The target is the ST13 protein of Enterobacteriaceae, possibly a single domain of it, with the sequence: MKMKKIILSIILISNSCYASDCFEITGKAYNIDPLILKAIAWNESKNKNGIKSKINKNGTYDIGIMQINSSHLDLLSKFNISEDDLLNDACINISVAGYILASNIKSRGNTWDAVGAYNAGYFNTPNAVELRRQYAMKIYKTYTKLKNNEQIID

The starting design is a 66-residue minibinder with the sequence: EEEEDEDESEEEEFDRILSMDVTFSDDPDDIFNPENLTESQYVLYYAQQLDEPETLKLLIEFRRKQ

Predicted complex (target, then binder):
């Protein structure tokens, strides 16, 4: 379709500005501040590619620089994204994180509650609500340090 | 010393943060002004208007062609 052809043209032209930074490309594509994505990456993996988490209580695990939960793998296979892609390609991993966060914003609103849902899910139990709030605050604190060019100390 | 303006309770801080926008605001430095867009910038502008799955498809296609 016309939109896909136009996007391919942009990819060729933008290589000098955006191709080397997947956080910027993903943030621009989803209209999310890239520093939020960077803050998530820092808190989830310290910006390290190629890591898997321990097995969570529900039998899932988290994959790569943005710690994408393995419950997404069935859906992601329909985009031709394998677990190995998520584990080893930071850009694919960041793109998927952008998709998840954008989906949260659509369903939960254009607020930091959607950021909290990235880690703690979307159940309305008091415990899940508190976990989302705590996660949102954690990411926000890292985000403000990145925005102000401050050192991030864990 | 103004108690309300200087000391925000933990609950007030959470409520303020939870209500803050997470998307870009209008930025006067934004090169995506529709009247000044190059063709390539125009496609990025429209990528923001695609639904989330179509945007992911395009990002993956872009990555795999590099």
């Amino acid at each position: 379709m016309k939109m896909k052809k136009i996007i391919l043209s942009i990819i060729l032209i933008s290589n000098s500005c955006y191709a080397s930074d997947c956080f910027e490309i993903t943030g621009k594509a989803y209209n999310i501040d890239p520093l939020i994505l960077k803050a998530i990456a820092w808190n989830e993996s310290k910006n390290k590619n190629g890591i898997k988490s321990k097995i969570n209580k529900n039998g899932t695990y988290d994959i790569g620089i943005m710690q994408i939960n393995s419950s997404h793998l069935d859906l992601l296979s329909k985009f031709n994204i394998s677990e190995d892609d998520l584990l080893n390609d930071a850009c694919i991993n960041i793109s998927v994180a952008g998709y998840i966060l954008a989906s949260n914003i659509k369903s939960r609103g254009n607020t930091w509650d959607a950021v909290g849902a990235y880690n703690a899910g979307y159940f309305n139990t008091p415990n899940a609500v508190e976990l989302r709030r705590q996660y949102a605050m954690k990411i926000y604190k890292t985000y403000t340090k990145l925005k102000n060019n401050e050192q991030i100390i864990d | 010393e103004e108690e309300e303006d200087e000391d925000e309770s933990e609950e007030e801080e959470f409520d303020r943060i939870l209500s803050m926008d997470v998307t870009f605001s209008d930025d006067p430095d934004d090169i995506f002004n529709p009247e000044n867009l190059t063709e390539s910038q125009y496609v990025l502008y429209y990528a923001q208007q695609l639904d989330e799955p179509e945007t992911l498809k395009l990002l993956i296609e872009f990555r795999r062609k590099q």

The site on the target is mostly helical. It offers nonpolar and aromatic side chains, including I25, Y30, F79, Y99 and M137, among polar and charged ones such as N31, D85, N110 and R133. The binder has three helices, and at the outset it cannot be placed reliably on the target. All structures and effects described here are computed, from predicted complexes assessed at their interface, and none is measured. Each design is made from the best so far, the incumbent, and is compared with it.

## Design 1: I31Y

I31Y replaces a loop isoleucine, whose contacts are unknown in the unsettled starting complex. Predicted binding is essentially unchanged. The tyrosine touches target N31 and hydrogen-bonds to it, but this local contact brings no evident advantage, and the substitution is dropped.

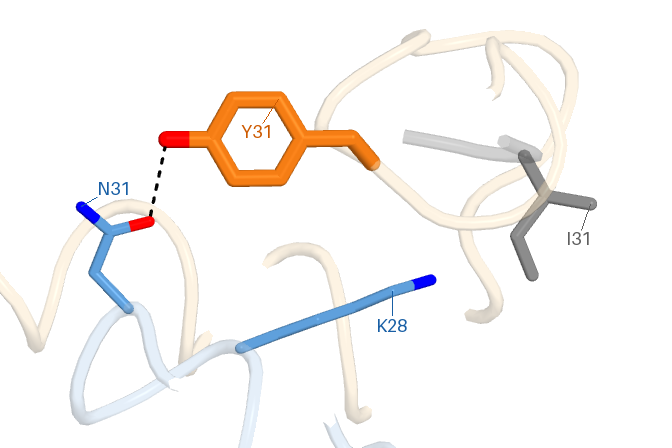
I31Y near target K28 and N31, with the old binder overlaid on the new pose, the old side chain gray, the new one orange and target residues blue. Here and below, any dashes link polar atoms that lie close in one sampled model; only those that persist from model to model count as bonds in the text.

## Design 2: S19R and K57E

S19R adds a positive charge to helix 1, and K57E reverses a charge in helix 3. Neither original residue has an assignable partner. Predicted affinity stays about the same, and the binder's placement remains too uncertain to interpret. The starting design stands.

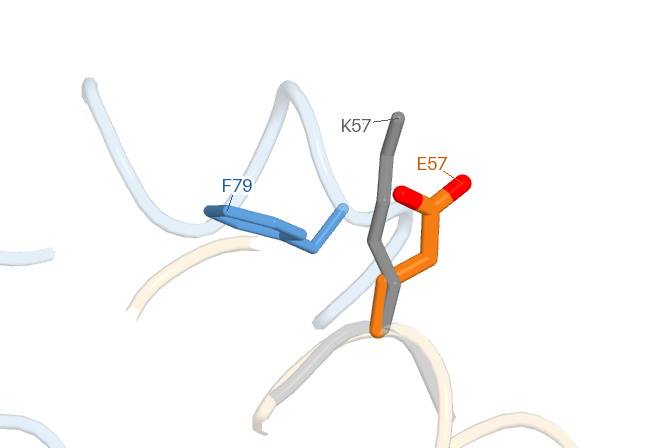
K57E beside target F79.

## Design 3: E11I and Y46F

E11I in helix 1 and Y46F in helix 2 remove polar groups from positions with no established contacts. The design comes out about level with the incumbent in the prediction. The added hydrophobicity yields no well-defined complex, and neither substitution is kept.

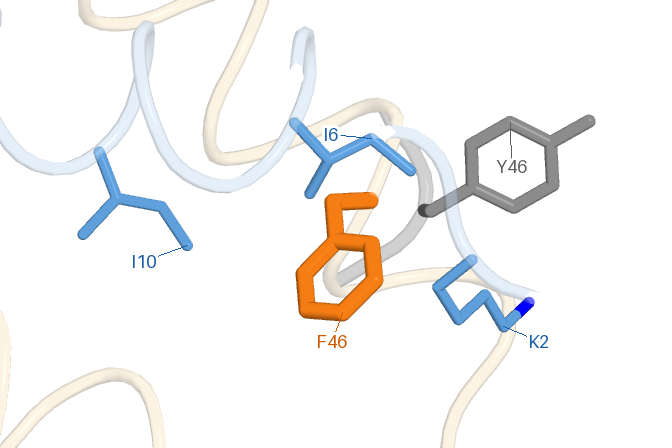
Y46F with target K2, I6 and I10, the old binder overlaid on the new pose.

## Design 4: L58I and R64A

In helix 3, L58I moves a side-chain branch closer to the backbone and R64A removes a long, charged side chain. Their original contacts are likewise unknown. Predicted binding is reduced, and both are discarded. Without a dependable model of either complex, the loss cannot be traced to an interaction.

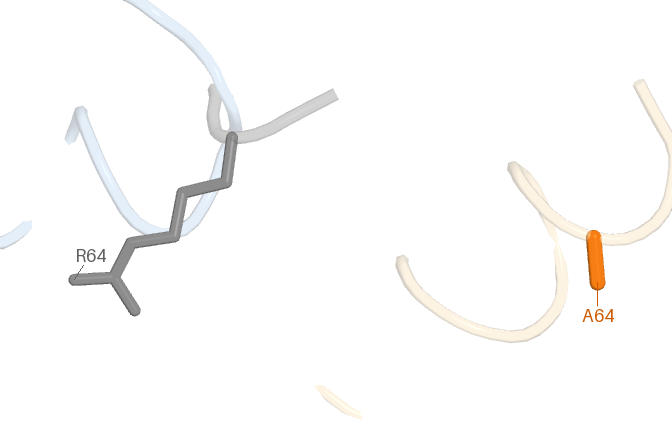
R64A, the old binder overlaid on the new pose, with no target residue near enough to draw.

## Design 5: F14K

F14K exchanges a helix 1 phenylalanine, which has no defined partner, for lysine. Predicted binding is improved, and this design becomes the incumbent. The binder now has a credible placement, with K14 against target M137. Lysine may suit a partly exposed position, since its methylene groups can cover the methionine while its charged tip stays in water.

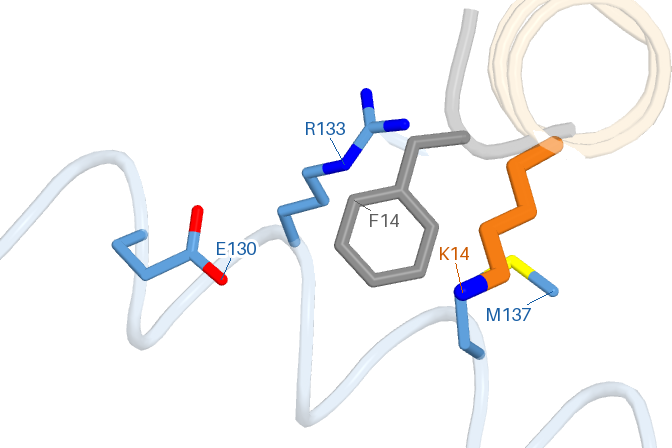
F14K with target E130, R133 and M137.

## Design 6: D29R and D30E

D29R and D30E alter neighbouring loop aspartates, neither in sustained contact with the target. The design comes out ahead in the prediction, and both substitutions are carried forward.

The new side chains make no lasting contact either. Elsewhere, binder D21 meets target N110 and the backbone of binder V22 hydrogen-bonds to that asparagine, while binder L18 loses its main-chain hydrogen bond with target D113. The benefit appears indirect, perhaps because a less acidic loop settles differently.

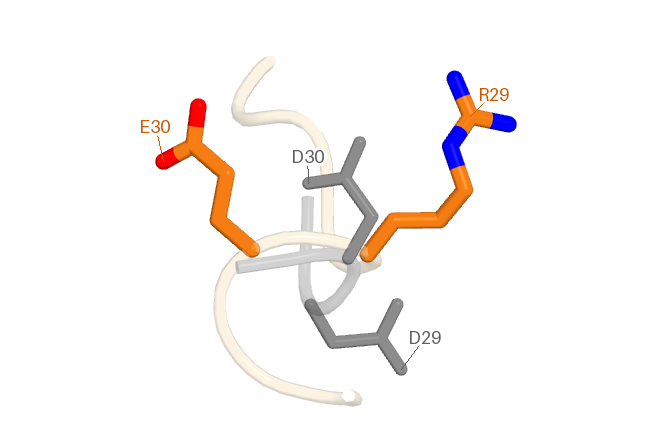
D29R and D30E, the old binder overlaid on the new pose, with no target residue near enough to draw.

## Design 7: D21H and T55V

D21H changes the loop residue lying against target N110, and T55V changes a helix 3 residue resting on target A29 and Y30. Predicted affinity is about the same, so the incumbent stays. Both replacements keep the old partners. Valine is close to threonine in shape, which suggests that the hydroxyl at position 55 contributes little.

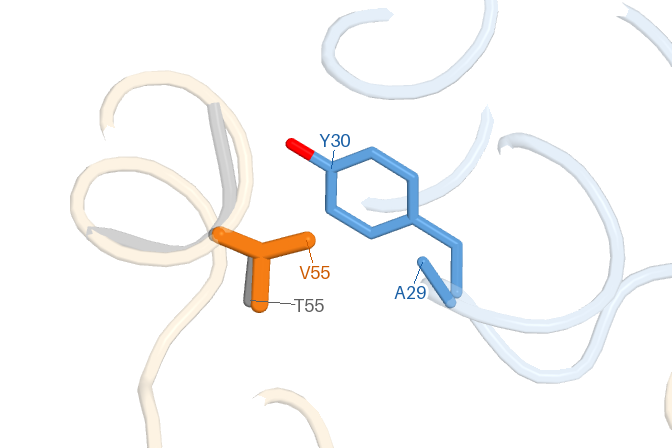
T55V with target A29 and Y30.

## Design 8: K14I and L58A

K14I replaces the helix 1 lysine on target M137, while L58A shortens a helix 3 leucine that has no regular target partner. Predicted affinity is lower, and the pair is rejected.

I14 still touches target M137. Binder L18 loses that methionine, though it regains its main-chain bond with target D113, and binder A47 leaves target A29. Position 14 may prefer lysine to purely hydrophobic residues, as design 5 suggests, but L58A could equally have loosened the binder's fold.

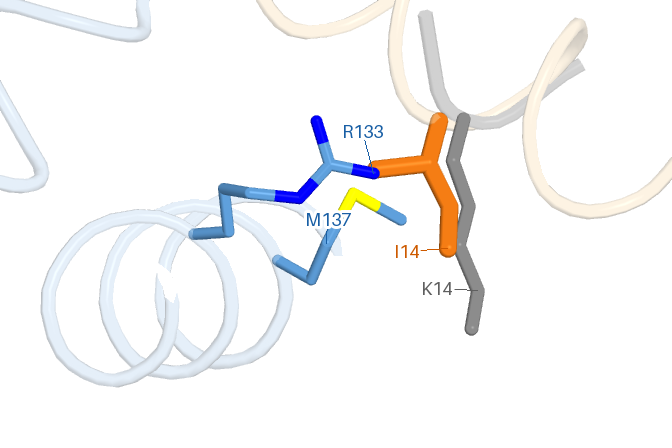
K14I with target R133 and M137.

## Design 9: E39Y and L56V

E39Y changes a helix 2 glutamate without persistent contacts. L56V shortens a helix 3 leucine that nestles among target F79, S95, V96 and Y99, its backbone hydrogen-bonded to target Y30. Predicted binding is greatly reduced, and the incumbent is retained.

V56 keeps only target F79, and the binder shifts. Its Y39 hydrogen-bonds to target N80 and its F32 reaches target K28 and A29, but its L44, A47 and E52 lose interactions with target K28, A29 and Y30, respectively. Valine is probably too short to fill the leucine's pocket, although E39Y may share responsibility.

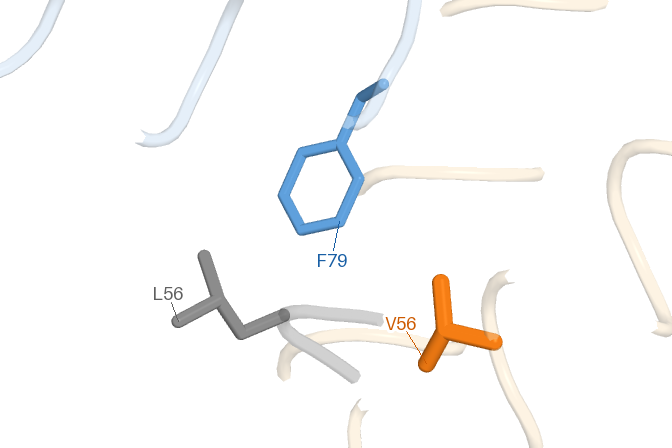
L56V with target F79, the old binder overlaid on the new pose.

## Design 10: Y46E and A47L

Y46E and A47L are adjacent in helix 2, where the tyrosine has no stable target contact and the alanine sits against target A29. The design comes out behind in the prediction and is set aside.

L47 contacts target I6 and I10 instead, and E46 grazes target K2. Binder V43 and F62 also engage this N-terminal stretch, while binder L59 loses target T26. Leucine may be too bulky for the alanine's place, though its effect cannot be separated from that of the new charge.

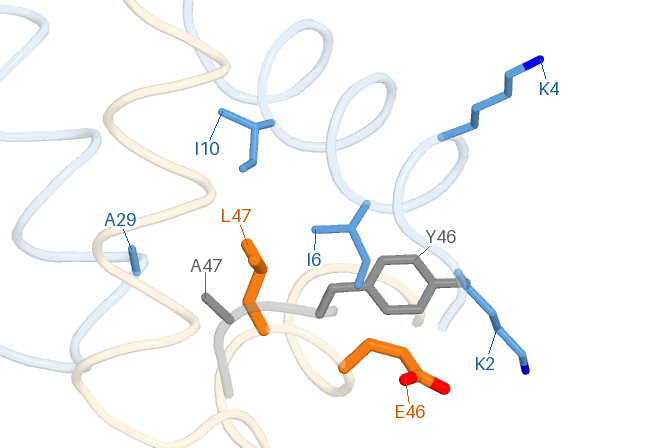
A47L and Y46E with target K2, K4, I6, I10 and A29.

## Design 11: E39F and L56I

E39F puts an aromatic ring at the unengaged helix 2 position, and L56I swaps the leucine among target F79, S95, V96 and Y99 for its isomer. Predicted affinity is far lower, and neither is kept. The binder no longer has a reliable placement. Together with design 9, this suggests that the pocket disfavors β-branched residues, which also suit helices less well. Both designs, however, make position 39 aromatic, so that explanation remains open too.

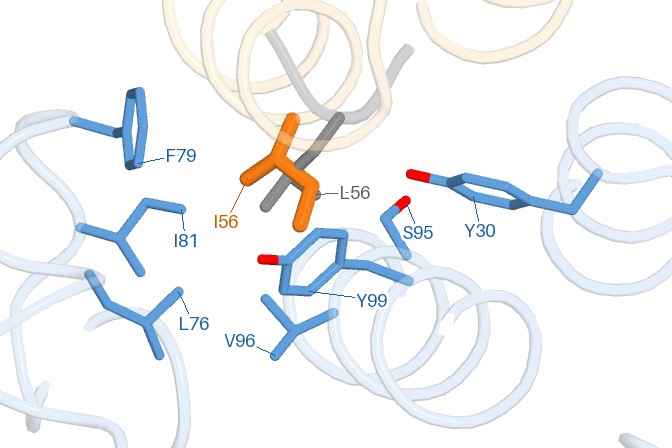
L56I with target Y30, F79, S95, V96 and Y99.

## Design 12: Q49F and R63F

Q49F replaces a helix 2 glutamine with no consistent partner. R63F replaces a helix 3 arginine that forms a salt bridge with target D89 and touches target C91 and I92. Predicted binding is improved, making this the new incumbent.

F63 gives up the salt bridge and lies against target C22, I25 and C91, while binder P28 gains contact with target K28. F49 remains unengaged. The fit of an aromatic ring to this nonpolar patch is the likelier cause, although neither substitution is tested alone.

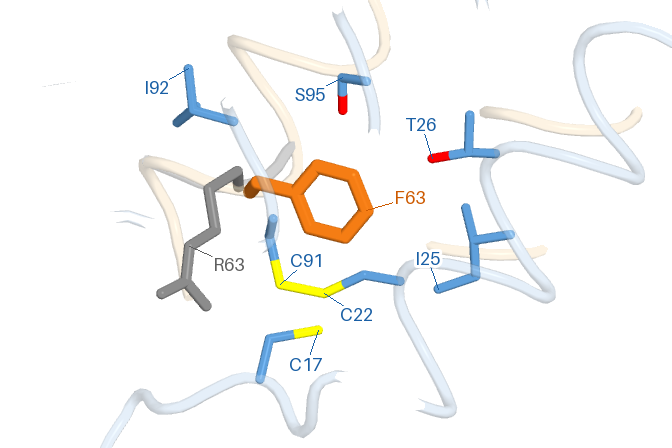
R63F with target C22, I25, C91, I92 and their neighbours.

## Design 13: F24Y and A47G

F24Y adds a hydroxyl to a loop phenylalanine that contacts target K28 and the stretch from N31 to P34. A47G removes the helix 2 methyl group touching target A29. The design falls far behind in the prediction and is discarded.

Y24 keeps most of the ring's contacts and makes a main-chain hydrogen bond with target N31. G47, however, loses the target, binder L44 parts from target K28 and A29, and binder P28 also leaves that lysine. Glycine may both remove a close contact and destabilize helix 2.

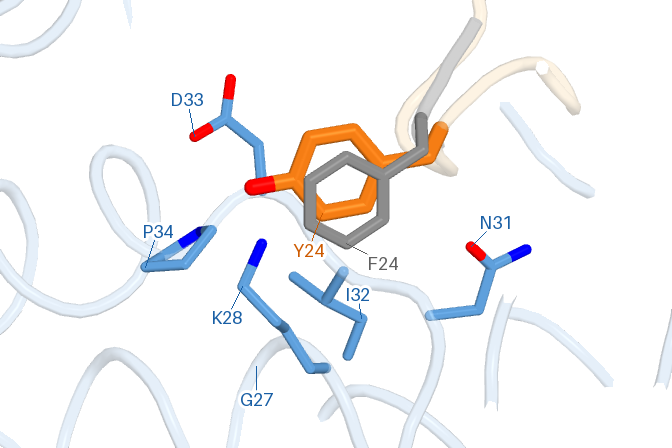
F24Y with target G27, K28 and N31 to P34.

## Design 14: F24N and R64M

F24N replaces the same loop ring, lying along target N31 to P34, with a small amide. R64M removes a helix 3 arginine that pairs with target D85 and hydrogen-bonds to the backbone of target N80. Predicted binding is sharply reduced, and the incumbent stands. The complex is too uncertain for contacts to be read. Asparagine cannot match the ring's surface and methionine cannot form a salt bridge, so either could be responsible.

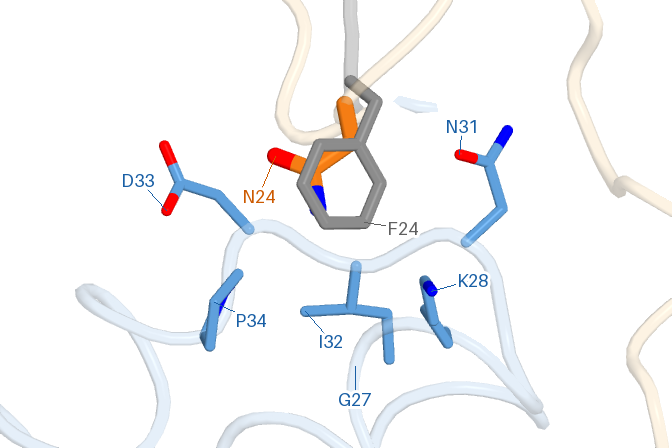
F24N with target G27, K28 and N31 to P34.

## Design 15: D21H

D21H is now made alone, at a loop aspartate that only brushes target N110 and W112 in this incumbent. Predicted binding is effectively unchanged, and the substitution is not adopted. H21 rests against target N110, while binder F24 loses target K28. As in design 7, aspartate and histidine appear interchangeable.

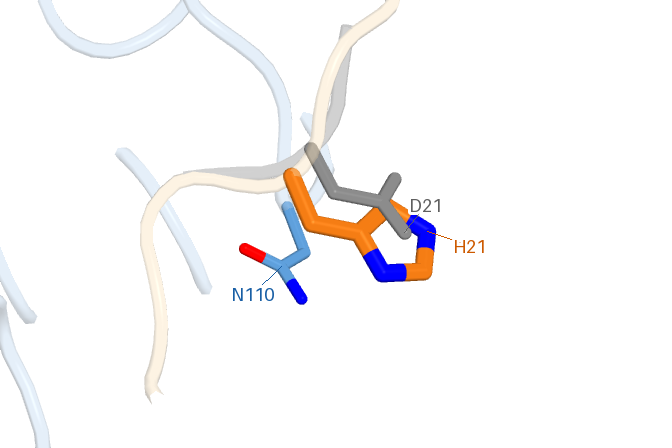
D21H beside target N110.

## Design 16: T23L and R29N

T23L replaces a loop threonine that touches target N31 and N110 and hydrogen-bonds to the latter. R29N replaces a loop arginine in marginal contact with target K28, A29 and N31. Predicted affinity is lower, and both are dropped.

Neither new residue holds a target contact. Binder K14 and L18 also lose target M137, and binder F24 loses target K28. Threonine's small polar side chain plausibly secures the loop in a way leucine cannot, though R29N may contribute.

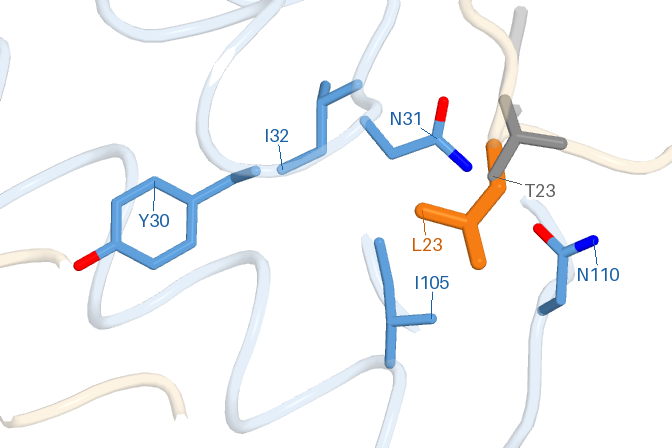
T23L with target Y30, N31, I32, I105 and N110.

## Design 17: I17F and R64F

I17F enlarges a helix 1 residue seated on target M137 and Y140, and R64F replaces the arginine bonded to target N80 and D85. Predicted affinity is much lower, and the design is rejected. No trustworthy placement remains. Crowding at position 17 is possible, as is a cost from the lost salt bridge. Every design lacking R64 comes out behind in the prediction, though each carries another substitution.

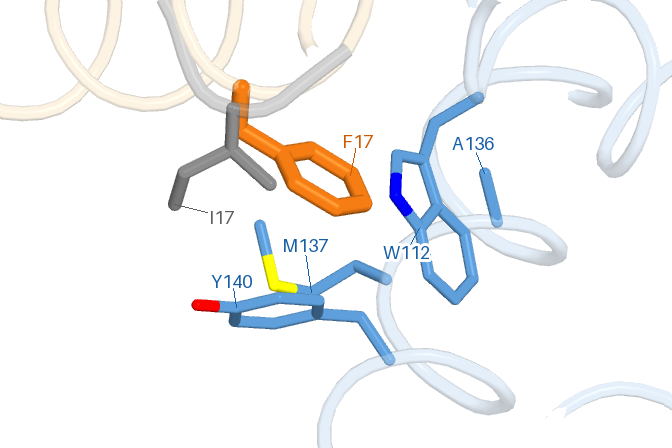
I17F with target W112, A136, M137 and Y140.

## Design 18: F24Y

F24Y is made alone, on the loop ring that contacts target K28 and N31 to P34. The prediction puts it about level with the incumbent, which is retained. Tyrosine preserves all of these contacts, so the hydroxyl seems tolerated. The large loss in design 13 therefore points to A47G, by itself or in combination with the tyrosine.

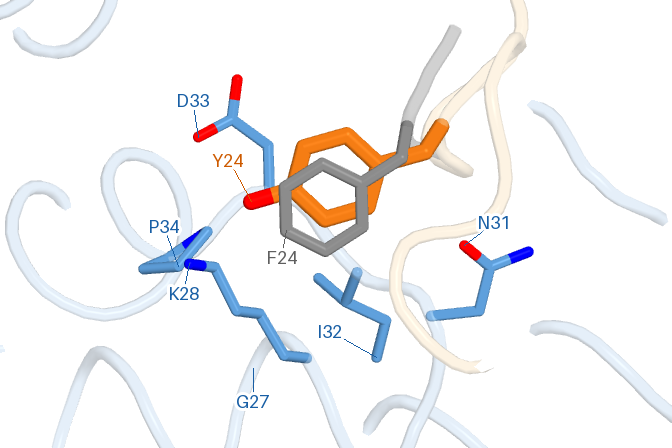
F24Y with target G27, K28 and N31 to P34.

## Design 19: D21P

D21P places proline at the loop position that lightly touches target N110 and W112. Predicted binding is improved, and the substitution is kept.

P21 touches the same residues just as lightly. Binder S40 gains target I25, while binder V22 loses its packing against target N110 and T111. These contacts do not readily explain the gain. Proline may restrict the loop to a conformation that suits the target.

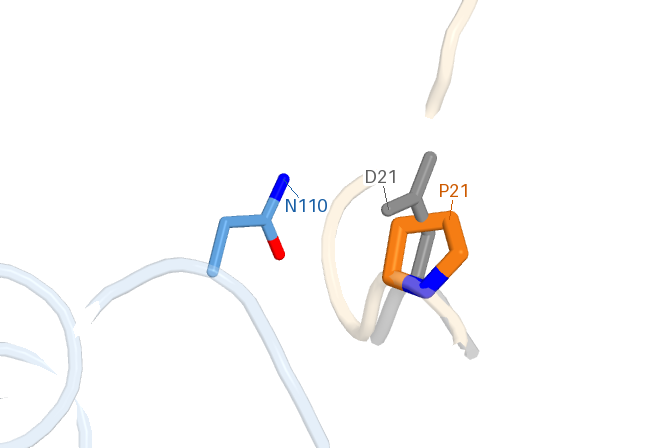
D21P beside target N110.

## What the predictions favor

Design 19 is the best overall, combining F14K, D21P, D29R, D30E, Q49F and R63F. Its predicted binding is greatly improved over the start, and its interface is modelled with confidence.

Its sequence is: EEEEDEDESEEEEKDRILSMPVTFSDDPREIFNPENLTESQYVLYYAQFLDEPETLKLLIEFFRKQ

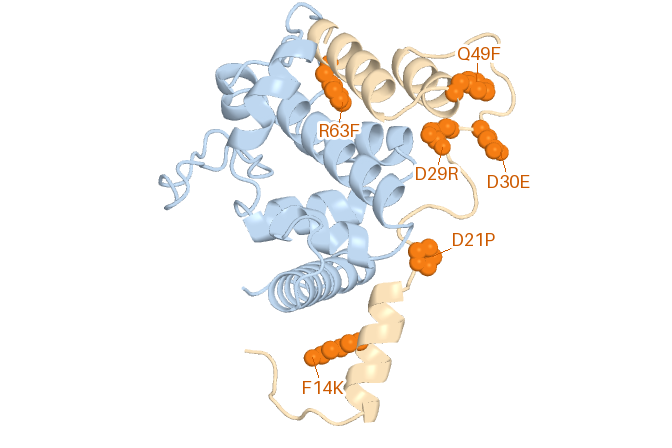
The whole final complex, with the target pale blue, the binder pale orange and side chains that differ from the start as orange spheres.

The predictions favor a hydrophobic face on binder helix 3, bordered by charges. Leucine at 56 fits among target F79, S95, V96 and Y99, binder L59 and I60 extend that face, and phenylalanine at 63 covers target C22, I25 and C91. At its ends, binder R64 pairs with target D85 and binder E52 with target K106. Helix 2 approaches target A29 closely, where alanine appears the best fit at position 47.

In the binder's loop, the predictions favor proline at 21, threonine at 23 to hydrogen-bond with target N110, and phenylalanine or tyrosine at 24 along target N31 to P34. Backbone hydrogen bonds from binder L18, M20 and V22 fasten this region to target W112 and D33. Helix 1 presents lysine at 14 and aliphatic residues at 17 and 18 to target M137, while its E11 and D15 pair with target R133.

The predictions argue against β-branched residues at 56 or aromatics at 39, glycine or bulk at 47, a ring at 17, leucine at 23, and loss of the ring at 24 or the arginine at 64. These cautions are inferred from paired substitutions and are less certain than the predicted gains from F14K and D21P, each of which is tested alone.